An exposed β-strand edge poses a particular chemical problem: its backbone offers hydrogen bonds to almost any partner strand, so recognition has to come from the side chains around it. On this target, an Mss4-like protein from Spizellomyces, those included methionines on a short helix, acidic groups in neighboring loops, and an arginine and a histidine farther along the edge.

Target sequence: MAADLVPYTTVQETHIQLTNEANANAHDIHCPACKSLILKRGVATQVEHDASVNLPSYTSTTAPPFNWAVPTMMHFENIGFSHAVDGRRFLACADCEGGPVGYAGEGTFLIAGDRVRYGVGR

The starting minibinder, 94 residues long: GKKLKFILKVKASEFPKELRELIEELVEENEKYGFESDMTLVVRIPVKEINEEVEENAERFGFKYKGIDEEGNVVFERIVKPSELKELLEKIKQ

A model of the two together, with the target as the first chain:
């Protein structure tokens, strides 16, 4: 099956709906580097990014526009956790260790909406 | 199967403490939700900080040496089953 994995910029340009009626992710979520599946559709909830939290990155200088909230690490198909810094762990792809794609802290797992690819048409 | 990896990039002096804290967290999560897949633990420690104590602890905690990464860290790796988490925690506390 030919899968279109689209970046957030394409989502914005083409007005693709990212949430279903339950405010859950309407599309599978994939690693931007190696394309491995991180989250199946329907398992995460769209939430606002906490503006007080910096998501440090080797490559990003902007705050995420929103996050995908995941209630338990069991919902991830593929995820890696880095060491804790100030009570937070950065999230990465387990296959390639690419990231950070999000952060975890205080029992919450958050994937940055602009640091992943969306499996549209699946 | 699902792929859960935990990466500790730490100083040698932090290794046992940071690993213990991670394993305590994983024990709690496993009790609450029930993990169904193995987990990969990766520990990266600057090569210049490696000593006999670190190597003995890595071996005692069941880690395998995997080489030196591009940033100059020695890499230790262990694949752990959910059922092994409490046993590992007890070894770290000894």

All structures and binding outcomes described here were computed, and none was measured.

At the start, the binder's first strand paired with the target backbone from Glu77 to His83. Its first helix lay against target Thr72, Met73 and Arg89, and its basic side chains met target Glu77, Asp95 and Glu97. This design was the initial baseline, and a script chose the swaps.

The first candidate changed binder Leu4 to Phe and Lys5 to Arg, both in the pairing strand. Leu4 had grazed target Met73 and Ile79, while Lys5 made backbone hydrogen bonds and a salt bridge to target Glu97. The candidate ranked about level with the baseline and was not kept. Arg5 reproduced the lysine's contacts, and Phe4 settled against target Met73, Met74 and Ile79, but binder Glu29 came away from Met73, perhaps offsetting the gain.

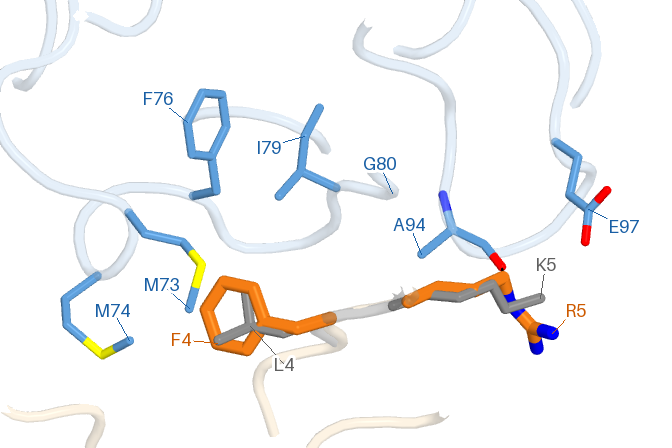
Leu4 to Phe and Lys5 to Arg, with old side chains in gray, new ones in orange, and target residues including Met73, Met74, Ile79 and Glu97 in blue. The close-ups each come from a single predicted structure, whose polar contacts are dashed; the discussion ignores those that don't recur across predictions.

Next came binder Lys3 to Ala and, in the second strand, Arg44 to Lys. The original residues formed salt bridges with target Asp95 and Glu97, respectively. This was a poorer predicted binder. It could not be placed reliably on the target, so no contacts explain the result, though removing the charge opposite Asp95 is a plausible cost.

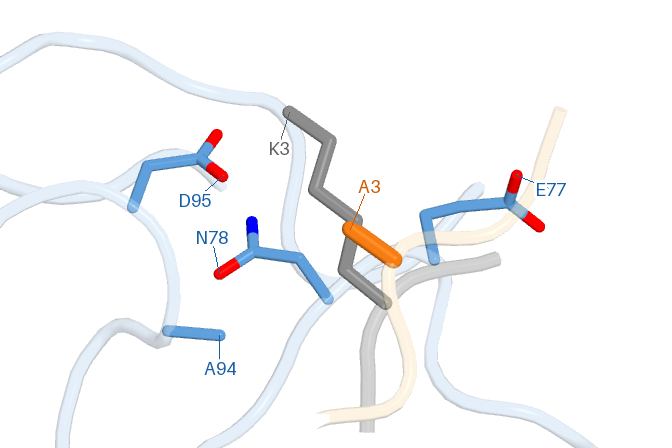
Lys3 to Ala, with target Glu77, Asn78, Ala94 and Asp95.

In a binder loop, the third candidate changed Phe35 to Met, Glu36 to Asn and Ser37 to Val. Phe35 had rested on target Met73 and Met74, and the other two had no stable contact. The calculation favored this combination, and it became the baseline. Met35 and Val37 both lay against Met74, with Asn36 just brushing it. A flexible methionine and a small branched hydrocarbon may have covered that nonpolar side chain better, although no single swap can take the credit.

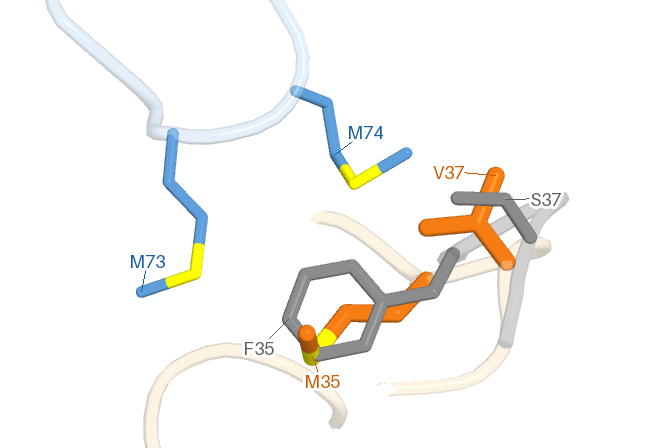
Phe35 to Met and Ser37 to Val, beside target Met73 and Met74.

On that background, binder Leu4 to Glu was paired with Lys9 to Met. Leu4 now sat against target Met73, and Lys9 only just reached target His83. The candidate scored far below the baseline. Glu4 lay against target Met74, Met9 met target Glu97, and binder Val37 lost its hold on Met74. A carboxylate among methionines is costly to desolvate, which may have disturbed the fit, but Met9 could also have contributed.

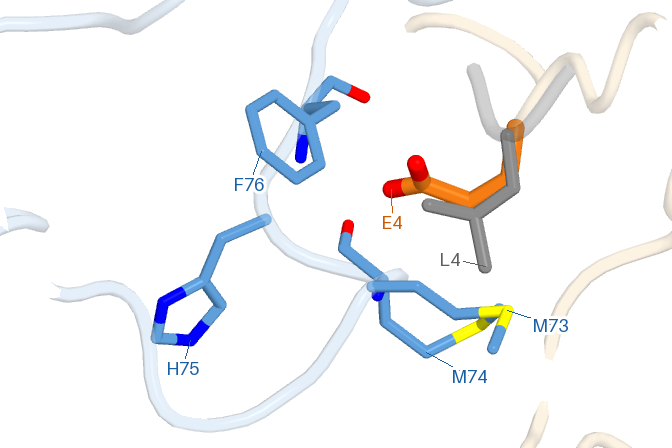
Leu4 to Glu near target Met73, Met74, His75 and Phe76, with the old binder superimposed on the new pose.

Another candidate combined binder Ile7 to Glu with Glu29 to Gln. Ile7 paired with the backbone of target Phe81 and His83 and leaned on Glu97; Glu29, in the helix, hydrogen-bonded to target Thr72 and the Met73 backbone. The swaps were predicted to be tolerated, without gain, and the baseline stood. Glu7 kept the strand pairing and reached target Ser82 and Arg89, while Gln29 stayed against Met73 without the hydrogen bonds. Binder Lys2 also lost its salt bridge to target Glu77, so gains and losses may have balanced.

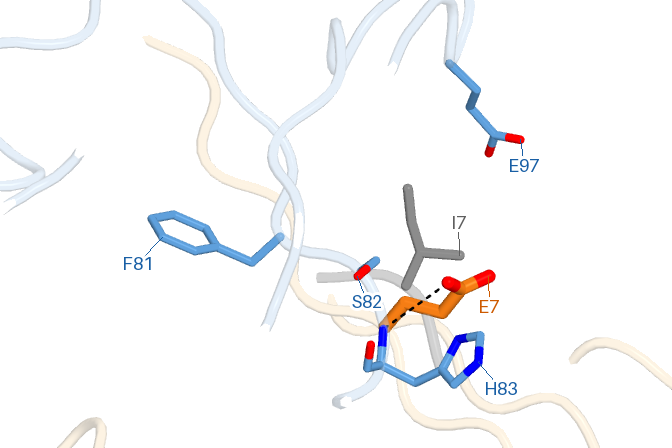
Ile7 to Glu, with target Phe81, Ser82, His83 and Glu97.

Binder Phe6 to Ile was then tried with Lys9 to Asn. The Phe6 ring touched both Met73 and Phe81 of the target, whereas Lys9 skimmed His83. This pair ranked far lower. Ile6 retained Phe81 but no longer reached Met73, and binder Leu8 came off His83. Because Asn9 touched His83 as lightly as lysine had, the missing ring is the likelier cause: isoleucine was probably too short to span the hydrophobic patch.

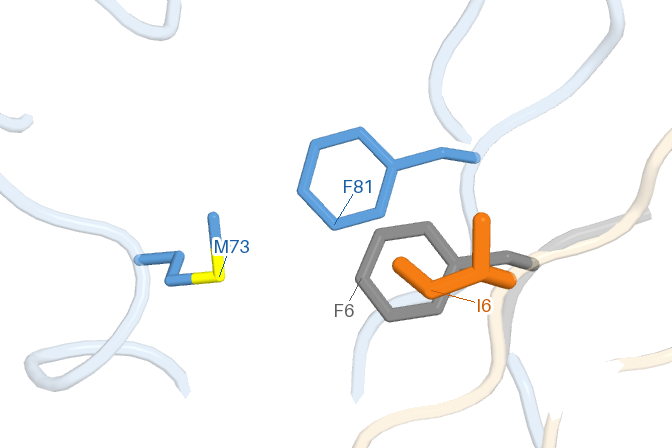
Phe6 to Ile, with target Met73 and Phe81.

At the binder's N terminus, Gly1 to Ala altered a residue in glancing contact with target Glu77. The ranking was essentially unchanged, and glycine stayed. Ala1 was just as peripheral. Binder Lys2 lost a hydrogen bond to the target Phe76 backbone and binder Lys5 lost its packing against Glu97, suggesting that neither contact mattered much.

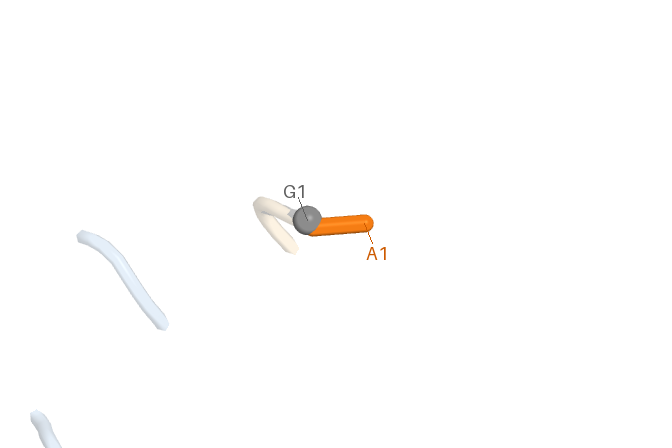
Gly1 to Ala, with no target residue near enough to draw.

The swap of binder Gly34 to Tyr involved a loop residue that grazed target Met74. It scored about the same as the baseline and was not carried forward. The tyrosine found no lasting contact with the target, so its bulk apparently added nothing to the interface.

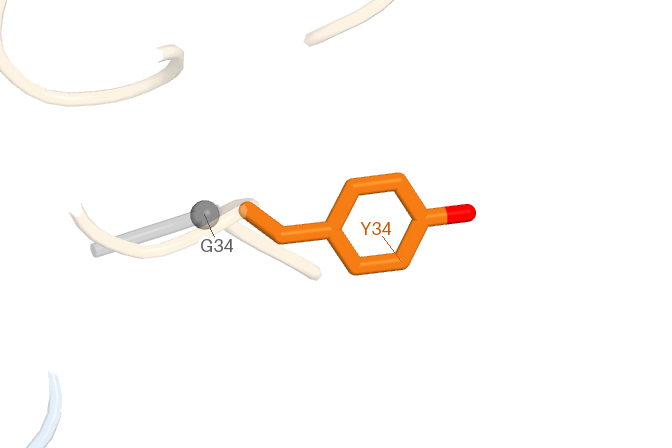
Gly34 to Tyr, with no target residue within drawing range.

Two charges were reversed in the next candidate, binder Lys9 to Asp and Glu25 to Lys. Lys9 lay at the fringe of target His83, and Glu25 formed a salt bridge from the helix to target Arg89. The calculation disfavored the pair. Asp9 made closer contact with His83, but Lys25 had no partner, binder Leu22 left Arg89, and the Lys2 bridge to target Glu77 disappeared. A lysine facing an arginine may well have loosened the helix's contact, though the two swaps were not separated.

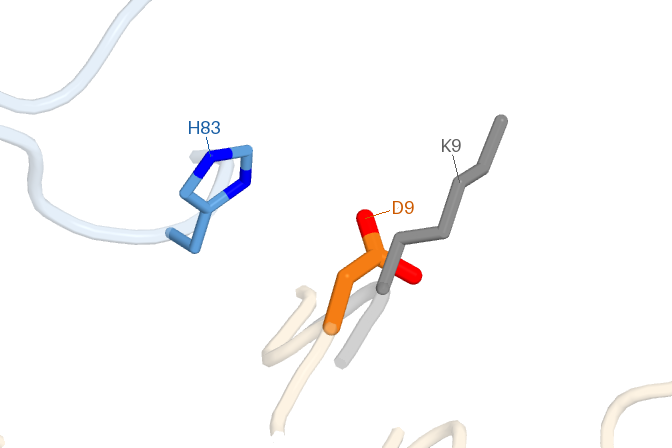
Lys9 to Asp, beside target His83.

Binder Arg44 to Asn was tested alone, replacing the second strand's salt-bridge partner for target Glu97. The swap was predicted to be damaging. Asn44 made no stable contact, presumably because a short, neutral amide offered neither the reach nor the charge to engage that carboxylate.

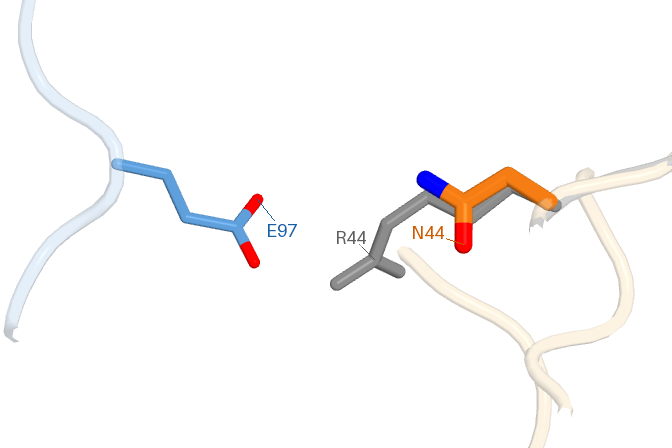
Arg44 to Asn, with target Glu97.

Binder Lys3 to Arg came together with Met35 to Tyr. Lys3 bridged to target Asp95, and Met35 lay on target Met74. The candidate ranked lower than the baseline. Arg3 kept the bridge and added target Asn78, and Tyr35 touched both methionines, while binder Glu29 lost its packing on Met73. These contacts do not clearly explain the decline, although an aromatic residue at position 35 had also been on the losing side of the earlier loop comparison.

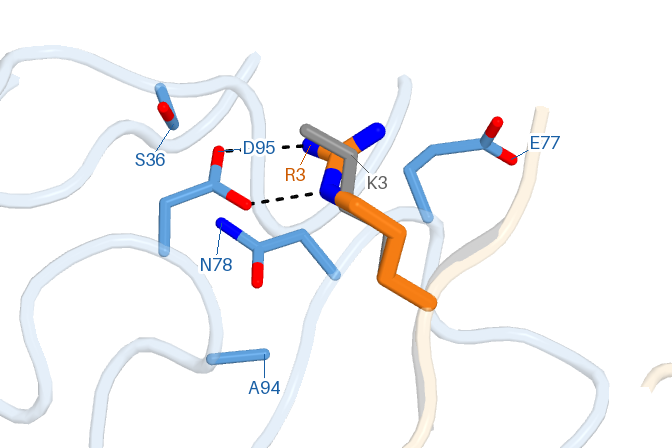
Lys3 to Arg, with target residues including Glu77, Asn78 and Asp95.

A triple swap changed binder Lys3 to Ser, Lys5 to Glu and Glu29 to Arg. The lysines had paired with target Asp95 and Glu97, and Glu29 with Thr72 and Met73. The result was a far poorer predicted binder, and the model gave no trustworthy arrangement of the complex. Removing one positive charge and reversing another opposite acidic loops would be expected to hurt, but Arg29 may have shared the blame.

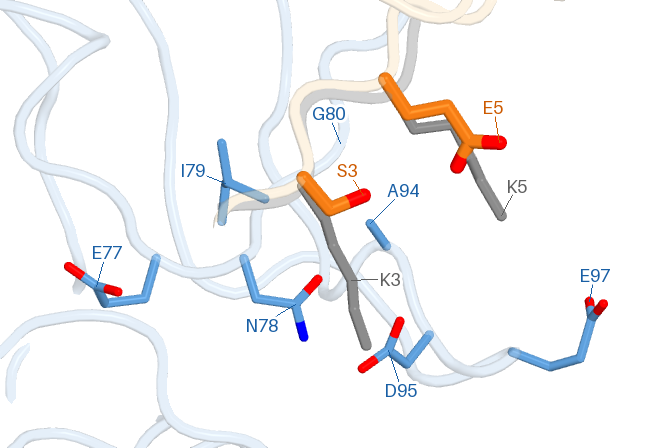
Lys3 to Ser and Lys5 to Glu, with target residues including Glu77, Asp95 and Glu97.

In the binder helix, Tyr33 to Thr replaced a residue that hydrogen-bonded to the backbone of target Pro71 and rested on Thr72. The calculation had no real preference, so the baseline remained. Thr33 kept the Thr72 contact without the hydrogen bond, which suggests that bond was dispensable.

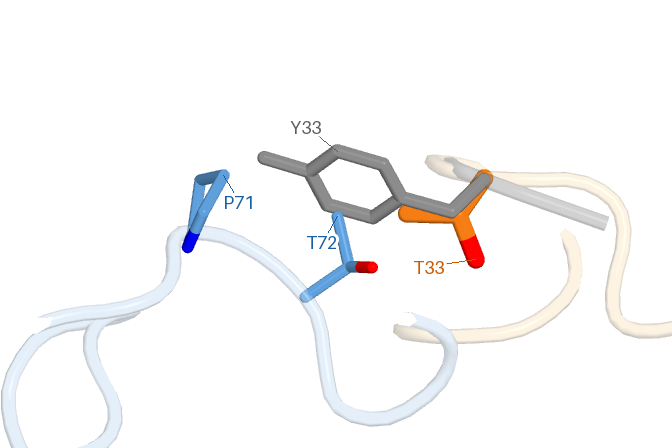
Tyr33 to Thr, with target Pro71 and Thr72.

Binder Tyr33 to Arg started from those same contacts with target Pro71 and Thr72. It too ranked level and was not adopted. Arg33 preserved both interactions, although binder Leu22 slipped off target Arg89. With three such different side chains accepted, this position appeared permissive.

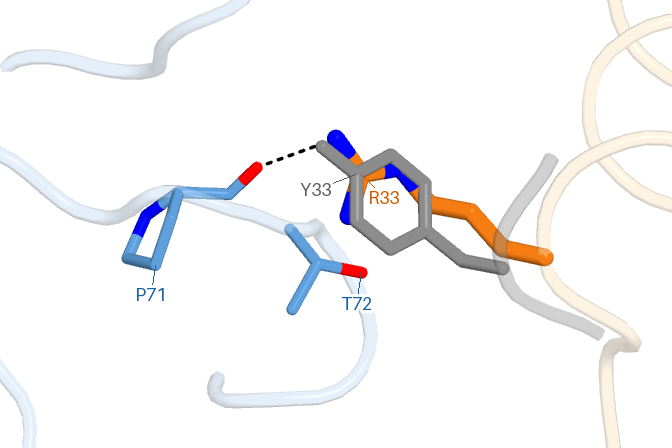
Tyr33 to Arg, with target Pro71 and Thr72.

Where the binder's first strand runs into a loop, Lys9 to Thr was combined with Val10 to Ile. Lys9 had brushed target His83, and Val10 had no consistent contact. This candidate scored far above the baseline and replaced it. Ile10 now lay against His83, Thr9 touched it only lightly, and binder Glu29 gained packing on target Thr72, while Lys3 and Lys5 lost packing on their acidic partners. Isoleucine's extra carbon may have supplied the reach, and β-branched threonine may have steadied the strand, but their contributions cannot be told apart.

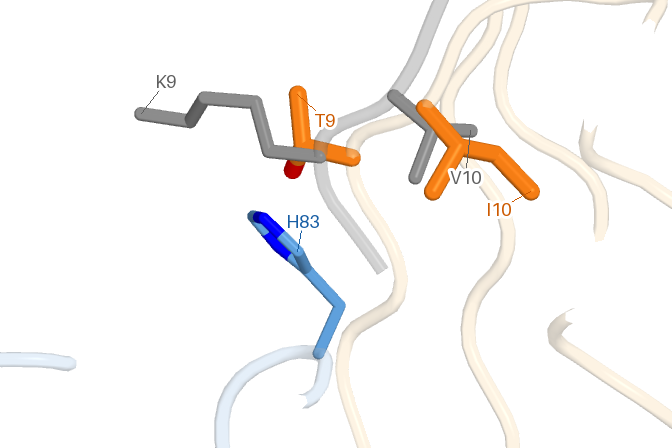
Lys9 to Thr and Val10 to Ile, beside target His83.

Binder Pro16 to Ile changed a first-helix residue that made no sustained contact with the target. It was predicted to be advantageous and was kept. Ile16 made no such contact either, so the interface does not explain the gain. Replacing proline restores a backbone NH and might have altered the helix's conformation or stability.

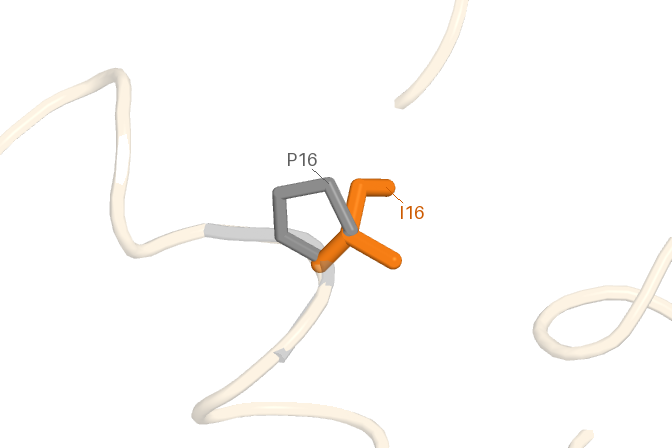
Pro16 to Ile, with no target residue close enough to show.

That candidate was the best overall, carrying Phe35 to Met, Glu36 to Asn, Ser37 to Val, Lys9 to Thr, Val10 to Ile and Pro16 to Ile. It ranked far higher than the starting design, and its interface was modelled with confidence.

Final sequence: GKKLKFILTIKASEFIKELRELIEELVEENEKYGMNVDMTLVVRIPVKEINEEVEENAERFGFKYKGIDEEGNVVFERIVKPSELKELLEKIKQ

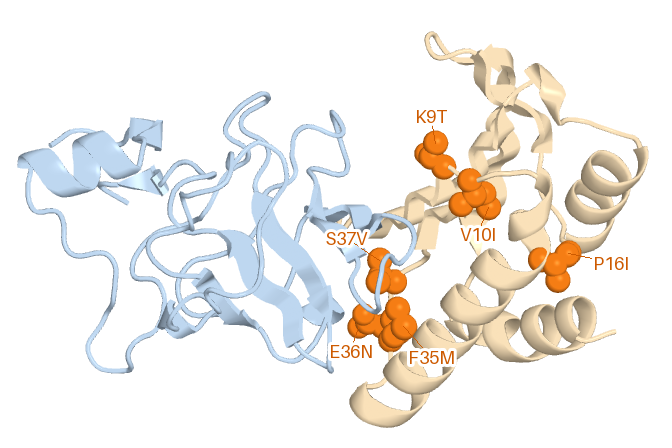
The whole final complex, with the target in pale blue, the binder in pale orange and side chains that differ from the start as orange spheres.

For this target, the predictions favored a binder strand whose positions 3, 5 and 7 paired with the target backbone from Glu77 to His83, with nonpolar side chains alongside. Binder Phe6 spanned target Met73 and Phe81, position 4 accepted Leu or Phe, and Met35 and Val37 covered target Met74. At the strand's far end, the calculation preferred Thr9 with Ile10, which in the final model gave a backbone hydrogen bond and packing at target His83. Away from the interface, it preferred Ile to Pro at binder position 16.

The predictions also favored complementary charges: long basic side chains at binder positions 2, 3, 5 and 44 near target Glu77, Asp95 and Glu97, and an acid at position 25 opposite target Arg89. Of these, only Arg44 was tested alone, and the Lys5 salt bridge was absent from the final model. Binder positions 1, 33 and 34 tolerated the swaps tried. The changes to avoid, judging mostly from combined swaps, were removing or reversing those charges, placing an acid at position 4 among the target's methionines, and giving up the aromatic ring at position 6.